# Designing a minibinder for a halobacterial antiporter regulatory subunit

A tryptophan stands out on one strand of our target, the regulatory subunit of a CPA2 family potassium/proton antiporter from Halobacteria. Several isoleucines lie nearby, and a 71-residue minibinder is modelled against this surface. Every structure and effect we discuss comes from computation, and none is measured.

Target sequence: MAVYETDLPGVGKKFEIDLDGESQLIIVTHNTGKRELFFRQNPNADSEKLVELSDKLARQVGTIMEGAYFQPIRDNEISTVLDGDTIIEWAKVTSESELVDRTLAESGIRQRTGVSIIAIQRGDKTIQNPPPDVTINEGDTLVSIGDRESHKEFERLAAGDTSLNKPSEGDDQSTIDES

Starting binder: EIFLDLDEKFSYLRERYRREGLSLLEYILEIIDALIDFFKENNIDALMVRVYIYPNPENEDDISIYAIIYR

Here is the predicted structure of the unmutated complex.
């Protein structure tokens, strides 16, 4: 888990999001609906303000960033998705999965794993090429498309297997008690 | 484990793809939907299902698609 939340009394909330490497994206969500975005190169650096967003614009940026713009998969994207060794797999979402109760957009599946969800099987129903605001439920079967390496990471997310791996070299270096 | 040639098994979908102007994405989605229905109709509770898609290098709209079902 790479997101840290801090209450800012009277103002709103601050979220610090670990990026690749040691950098962070910092988001301050004000009680007014305004968002301020900052970038920090590493833990010892000062943060640099990137942009300030109104509530409306923040919702649009959030939709784009969550991958909703790329979900559902579009006809003009299919050649890129089928490049190389393309596999489609079924993965059941367990009660231990962090995906439960997140929308496809909030889950970040495409950005985190490289797979795209092309269907959700829920009981007797199938949601084909689901839109980004569809919420993932426990017990759903997610039908994913991507290369073999991407599917390995996705299977862990769907199954809730946090015991083996978070992207977590940083966690291991300072916090693991080696008793 | 069970091997299925999905182009052959659901040849009616391949014919629709070629004749009715379905996009490649629509064809793949219809194949997946048909496969899901097949599992329901035959009470197949697979441990894992994996579908492989191989485009023809000379015509990317001409794909080969098959499934391996582990049960």
């Amino acid at each position: 888990m790479a997101v840290y939340e801090t209450d800012l009394p009277g103002v709103g909330k601050k979220f610090e999001i670990d990026l690749d490497g040691e950098s962070q994206l910092i988001i301050v969500t004000h009680n007014t609906g305004k968002r301020e975005l900052f970038f920090r190169q590493n833990p010892n650096a000062d943060s640099e303000k990137l942009v300030e967003l109104s509530d409306k614009l923040a919702r649009q940026v959030g939709t784009i960033m969550e991958g909703a713009y790329f979900q559902p998969i579009r006809d003009n994207e299919i050649s890129t998705v089928l490049d190389g060794d393309t596999i489609i797999e079924w993965a059941k979402v367990t009660s231990e999965s962090e995906l439960v109760d997140r929308t496809l957009a909030e889950s970040g599946i495409r950005q985190r794993t490289g797979v795209s969800i092309i269907a959700i099987q829920r009981g007797d129903k199938t949601i084909q090429n689901p839109p980004p605001d569809v919420t993932i439920n426990e017990g759903d079967t997610l039908v994913s498309i991507g290369d073999r390496e991407s599917h390995k990471e996705f299977e862990r997310l769907a199954a809730g297997d946090t015991s083996l791996n978070k992207p977590s070299e940083g966690d291991d270096q300072s916090t693991i008690d080696e008793s | 484990e069970i091997f299925l040639d999905l182009d052959e098994k659901f040849s009616y979908l391949r014919e629709r793809y070629r004749r009715e102007g379905l996009s490649l994405l629509e064809y793949i989605l219809e194949i997946i939907d048909a496969l899901i229905d097949f599992f329901k109709e035959n009470n197949i509770d697979a441990l894992m299902v994996r579908v492989y898609i191989y485009p023809n290098p000379e015509n990317e709209d001409d794909i080969s698609i098959y499934a391996i079902i582990y049960r």

In the starting model, the binder's second strand forms backbone hydrogen bonds with that tryptophan, Trp90, and with target Thr86 and Ile88. The binder's second helix runs from target Ile78 and Leu82 past Trp90 to Asp124. Each change below is in the binder, and each variant is compared with the parent, meaning the best design so far.

1. Suppose we introduce p.Ser23Tyr/p.Tyr52Trp. What happens to binding? Prediction: it decreases sharply. In the parent, loop residue Ser23 hydrogen-bonds to target Asp75, while Tyr52 on the second strand rests against target Ile87. Both replacements add bulk, which may be hard to accommodate, but the variant cannot be placed reliably on the target and we cannot blame either change alone. We keep the parent.

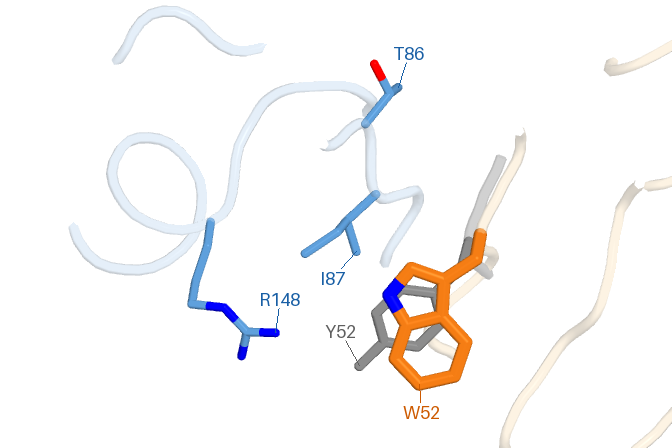
The p.Tyr52Trp change, with the variant laid onto the parent's pose, shows the old side chain in gray, the new one in orange and target Thr86, Ile87 and Arg148 in blue. Dashes in these pictures mark polar contacts in a single prediction; the description keeps to bonds found in a majority of the models.

2. Would p.Ile53Met help or hurt the interaction? Prediction: hurt. Binder Ile53, on the second strand, touches target Leu82 and Ile88 while its backbone pairs with target Thr86. With methionine, the binding geometry becomes uncertain. Both residues are hydrophobic, so shape may matter here: isoleucine branches near the backbone and favors a strand, whereas methionine is longer and more flexible. Isoleucine stays.

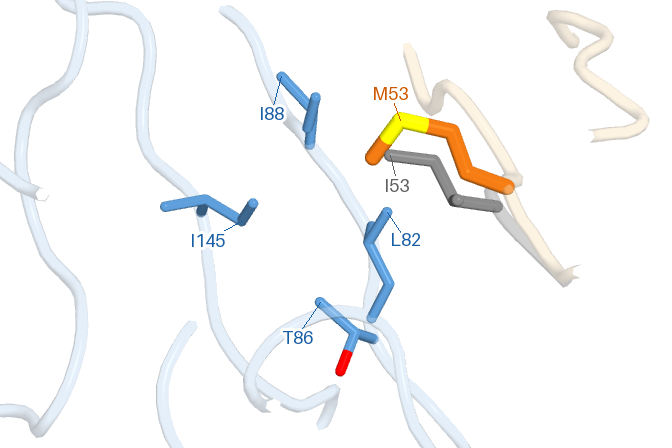
The p.Ile53Met change is shown with target Leu82, Thr86, Ile88 and Ile145.

3. Does the p.Phe3Tyr variant bind less well than the parent? Prediction: no, it binds better. The change adds a hydroxyl on the binder's first strand, where neither ring keeps in contact with the target. Elsewhere, binder Leu25 gains contact with target Asp75, and binder Leu35 loses target Trp90. These contacts do not explain the improvement. The Tyr3 variant becomes the parent.

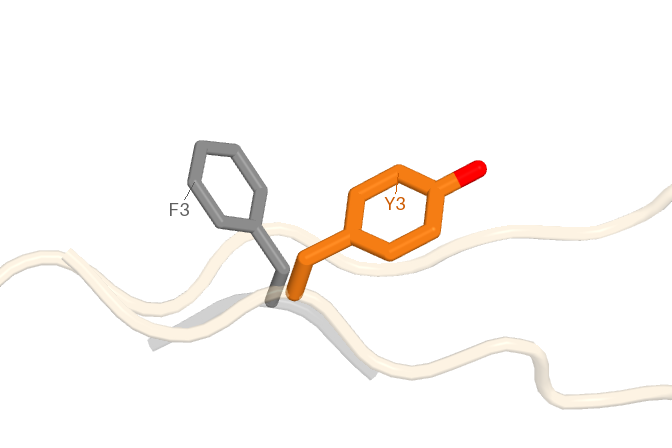
The p.Phe3Tyr change is shown with no target residue close enough to draw.

4. What verdict would you give p.Leu25Tyr? Prediction: strongly unfavorable; binding goes far down. Near the start of the binder's second helix, Leu25 nestles against target Ile73, Arg74, Asp75 and Ile78. Tyrosine brings a larger, rigid ring with a polar tip. This variant yields no dependable arrangement of the complex, so its contacts cannot tell us why it suffers. The parent stands.

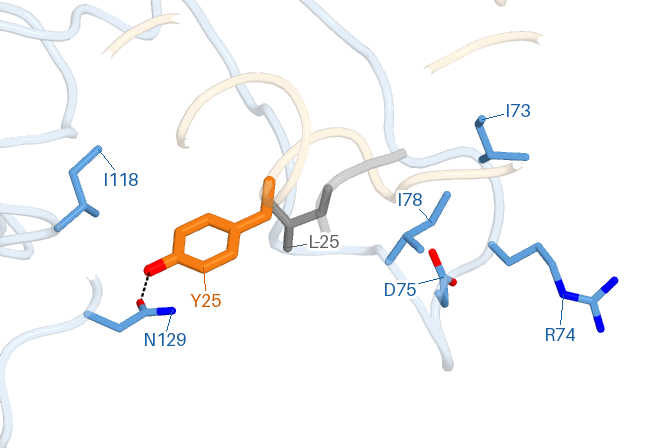
The p.Leu25Tyr change appears among target Ile73, Arg74, Asp75, Ile78, Ile118 and Asn129.

5. How does p.Asp33Met/p.Tyr66Met alter recognition of the target? Prediction: recognition worsens greatly. Asp33, on the binder's second helix, only grazes target Thr126 and Gln128, and methionine makes fuller contact with both. Position 66, on the third strand, has no lasting target contact either way. Binder Ile53 gains packing against target Thr86, but binder Leu24 and Ile28 lose target Leu82, and binder Leu25 loses target Asp75. Loosening the start of the helix may outweigh the gains, though we cannot say which change is responsible. Neither is kept.

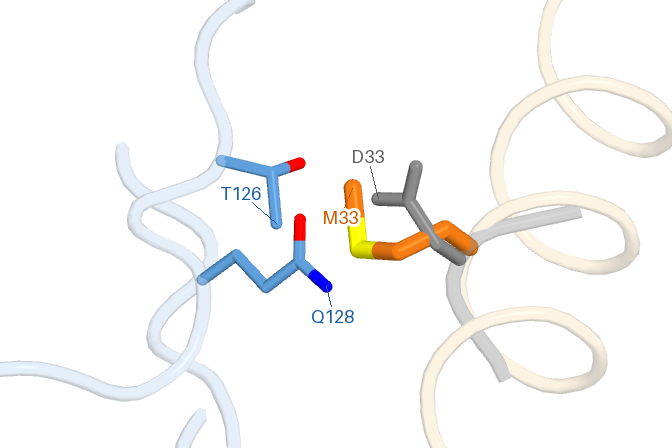
The p.Asp33Met change is shown beside target Thr126 and Gln128, with the parent laid onto the new pose.

6. Say we engineer p.Leu29Met into the binder. Gain, loss, or no real change in binding? Prediction: a large loss. Leu29, in the second helix, lies against target Gln128 and Asn129, and its backbone hydrogen-bonds to that glutamine. The methionine variant has no trustworthy placement. Perhaps the compact leucine seats the helix for this bond in a way a flexible chain cannot. We retain leucine.

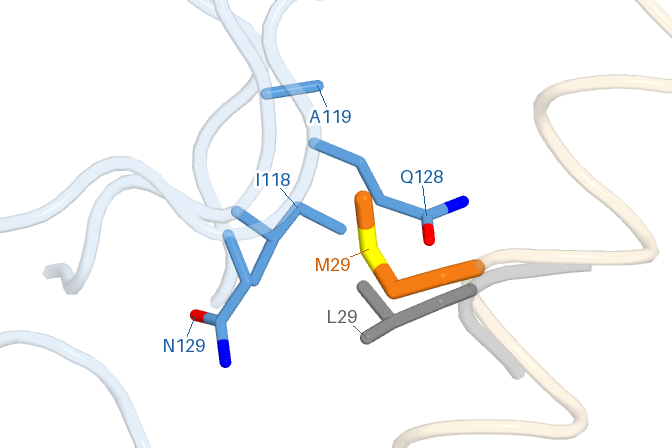
The p.Leu29Met change is laid onto the parent's pose near target Ile118, Ala119, Gln128 and Asn129.

7. If we introduce p.Ile36Met, what happens to binding? Prediction: it decreases. Farther along the same helix, Ile36 meets target Trp90 and Gln121, and methionine still reaches both. However, binder Leu29 loses contact with target Asn129, which suggests that the longer side chain disturbs how the helix sits. The change is dropped.

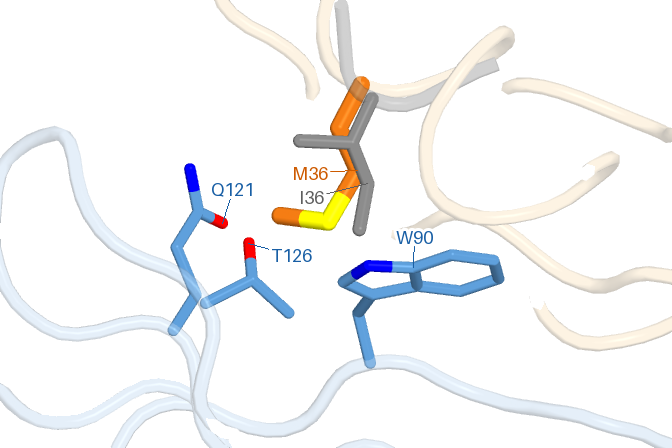
The p.Ile36Met change is drawn with target Trp90, Gln121 and Thr126.

8. Would p.Leu25Tyr/p.Ala46Pro help or hurt? Prediction: help. Binder Tyr25 keeps leucine's contacts with target Ile73 and Ile78, gives up Arg74 and Asp75, reaches Ile118 and hydrogen-bonds to Asn129. In a binder loop, Pro46 now leans on target Trp90, where alanine had no stable target contact. Binder Phe39 and Leu47 also gather around that tryptophan, and binder Ser23 fits more closely against target Asp75. Recall that p.Leu25Tyr alone does badly in this same parent. Proline makes the difference, plausibly by stiffening the loop and securing a fit in which tyrosine can use both ring and hydroxyl. Since proline is never tried alone, we cannot tell what tyrosine adds. Both changes pass into the new parent.

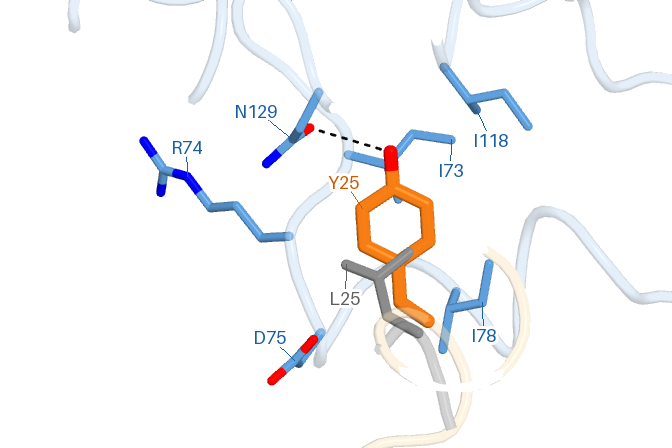
The p.Leu25Tyr change of this pair is shown with target Ile73, Arg74, Asp75, Ile78, Ile118 and Asn129.

9. Does the p.Ile32Val variant bind less well than the parent? Prediction: no, about as well. From the middle of the binder's second helix, Ile32 presses against target Ile88 and Trp90. Valine, a carbon shorter, only brushes these and target Ile118 and Val143. Close packing here seems dispensable, but with nothing gained we keep the parent.

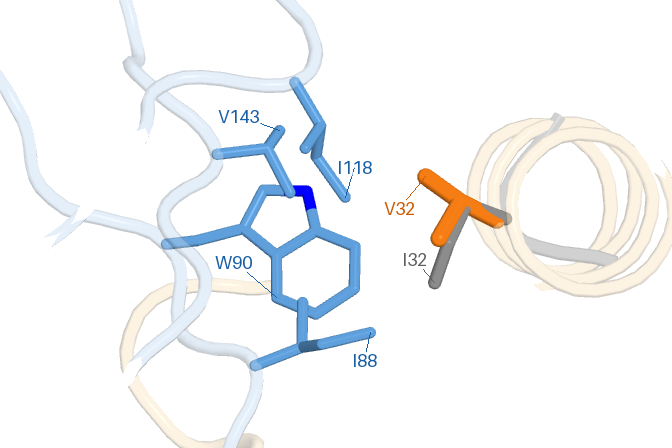
The p.Ile32Val change faces target Ile88, Trp90, Ile118 and Val143.

10. What is your verdict on p.Ile53Val/p.Asp61Gly? Prediction: neutral; binding is essentially flat. Binder Val53 preserves the backbone bond to target Thr86 and the contact with Ile88, while trading packing against Leu82 for Thr86. Binder loop position 61 does not steadily engage the target before or after. The binder shifts, and its Ser23 sits less snugly against target Asp75. Valine shares isoleucine's branching, which may be why it is tolerated where methionine is not. Neither change is carried forward.

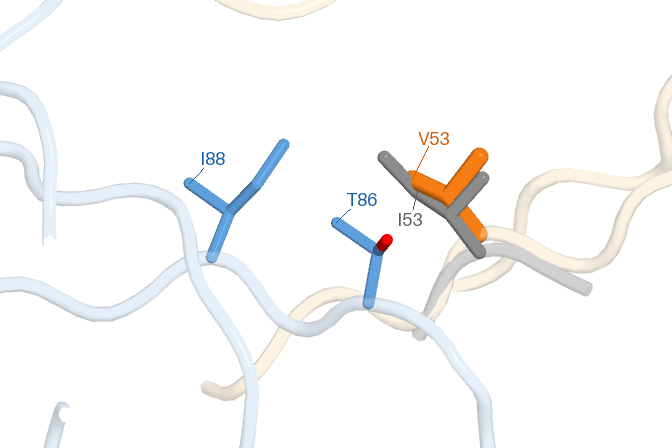
The p.Ile53Val change is shown beside target Thr86 and Ile88, with the parent laid onto the new pose.

11. How does p.Ile32Val/p.Ile53Val alter recognition? Prediction: recognition is about unchanged. On the binder's helix, Val32 loses its hold on target Trp90, and on the strand, Val53 loses target Leu82. Binder Ser23 also lets go of target Asp75, hydrogen bond included. Yet both valines still touch target Ile88, and the backbone bond to target Thr86 survives, which may be enough. The parent remains.

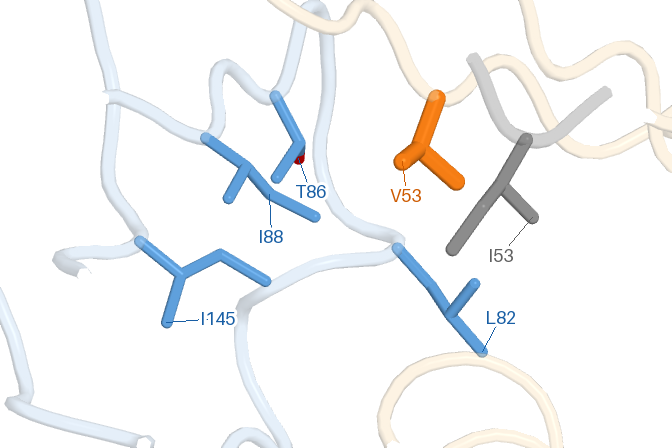
The p.Ile53Val change appears with target Leu82, Thr86, Ile88 and Ile145.

12. Say we build in p.Ile2Arg. Gain, loss, or no real change? Prediction: no real change in binding. This swaps a hydrophobic side chain for a charged one on the binder's first strand, and neither has a consistent partner on the target. The binder moves, and its Ser23 again parts from target Asp75, so that hydrogen bond appears to matter little in this parent. Arginine is not adopted.

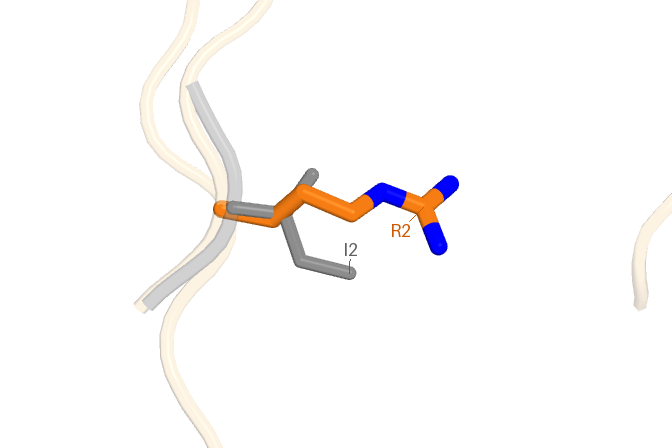
The p.Ile2Arg change is shown with the parent laid onto the new pose and no target residue near enough to draw.

13. Suppose we make p.Pro46Leu/p.Arg50Tyr. What happens to binding? Prediction: it falls steeply. The parent's Pro46 touches target Trp90. Its Arg50, on the second strand, lies along target Ile87 and forms a salt bridge with Glu89, although it also comes close to the target's positive Arg148. Tyrosine would remove both the repulsion and the salt bridge, while leucine would free the loop from proline's constraint. Either change could be costly, and the modelled complex is too uncertain to separate them. We discard both.

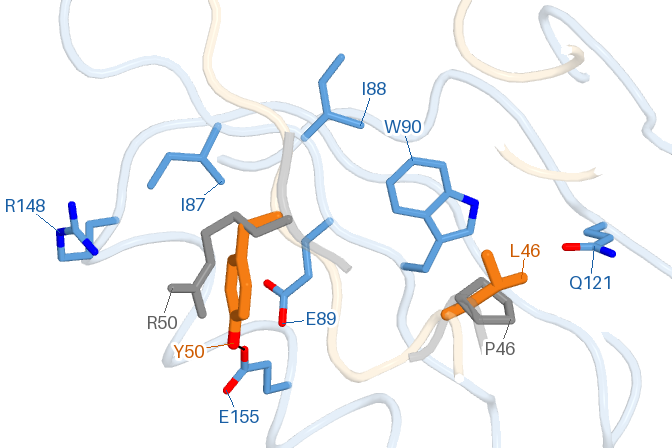
The p.Pro46Leu/p.Arg50Tyr changes are drawn with target residues including Ile87, Glu89, Trp90 and Arg148.

14. Would p.Lys40Gln help or hurt the interaction? Prediction: neither, really. Late in the binder's second helix, Lys40 hydrogen-bonds to the backbone of target Asp124. The shorter, neutral glutamine loses that bond and only skims target Gln121. A bond from a flexible lysine may be worth little when water can compete for it. The parent is retained.

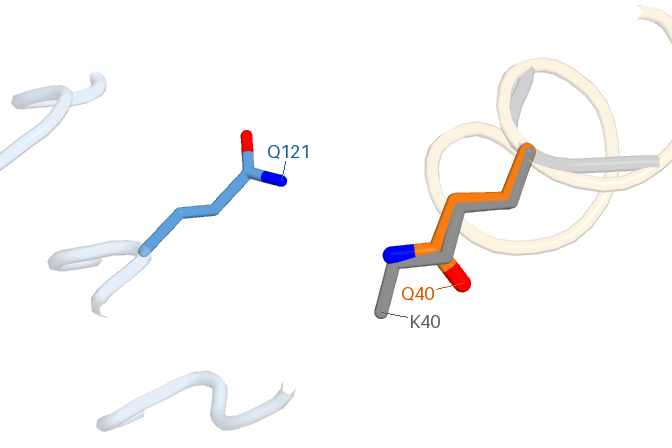
The p.Lys40Gln change is shown near target Gln121, with the parent laid onto the new pose.

15. Does the p.Ile36Ala variant bind less well than the parent? Prediction: no, roughly as well. In this parent, helix residue Ile36 contacts target Gln121 but no longer Trp90, and alanine makes only glancing contact with target Gln121 and Thr126. The position may tolerate shrinking better than lengthening, although methionine is tested in a different parent. We keep isoleucine.

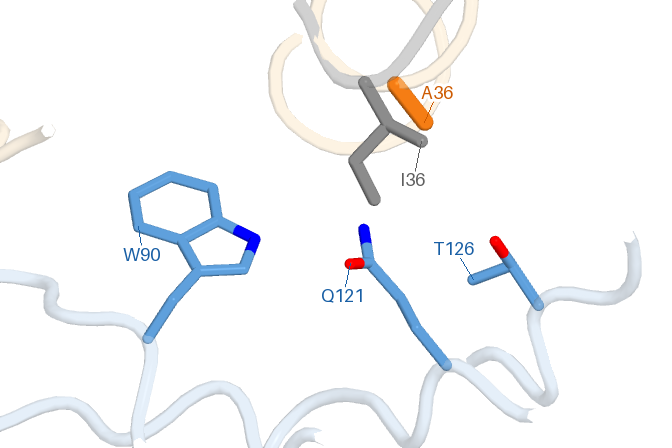
The p.Ile36Ala change is shown with target Trp90, Gln121 and Thr126.

The best design overall is variant 8, which carries p.Phe3Tyr/p.Leu25Tyr/p.Ala46Pro. It is predicted to bind far better than the starting binder, and its interface is modelled with confidence.

Final binder: EIYLDLDEKFSYLRERYRREGLSLYEYILEIIDALIDFFKENNIDPLMVRVYIYPNPENEDDISIYAIIYR

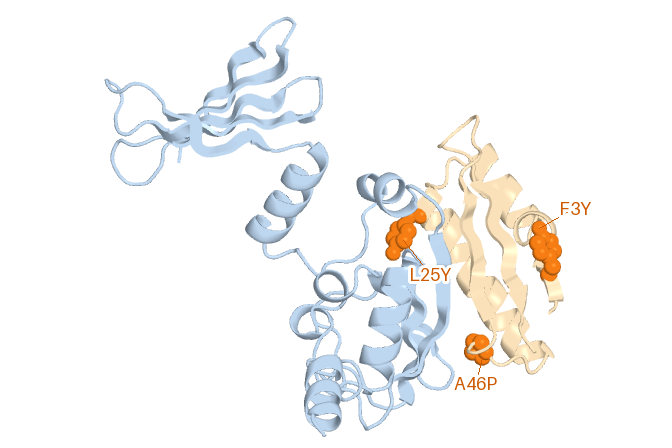
The whole final complex shows the target in pale blue, the binder in pale orange and the side chains that differ from the start as orange spheres.

So what does this target want from a binder? The predictions favor a strand that pairs with target Thr86 and Ile88 through branched hydrophobic residues, Val51 and either isoleucine or valine at binder position 53. They also favor surrounding target Trp90 with nonpolar side chains, including binder Phe39, Pro46 and Leu47, with binder Arg50 bridging to target Glu89 nearby. On the binder's helix, they favor Leu29 against target Gln128, and Tyr25 among the target's isoleucines provided Pro46 accompanies it. Binder Tyr3 is preferred too, for reasons the contacts leave open.

The predictions tolerate smaller side chains at binder positions 32, 36 and 40. They argue against methionine at 29, 36 or 53, and against the paired changes tried at 23 and 52, at 33 and 66, and at 46 and 50.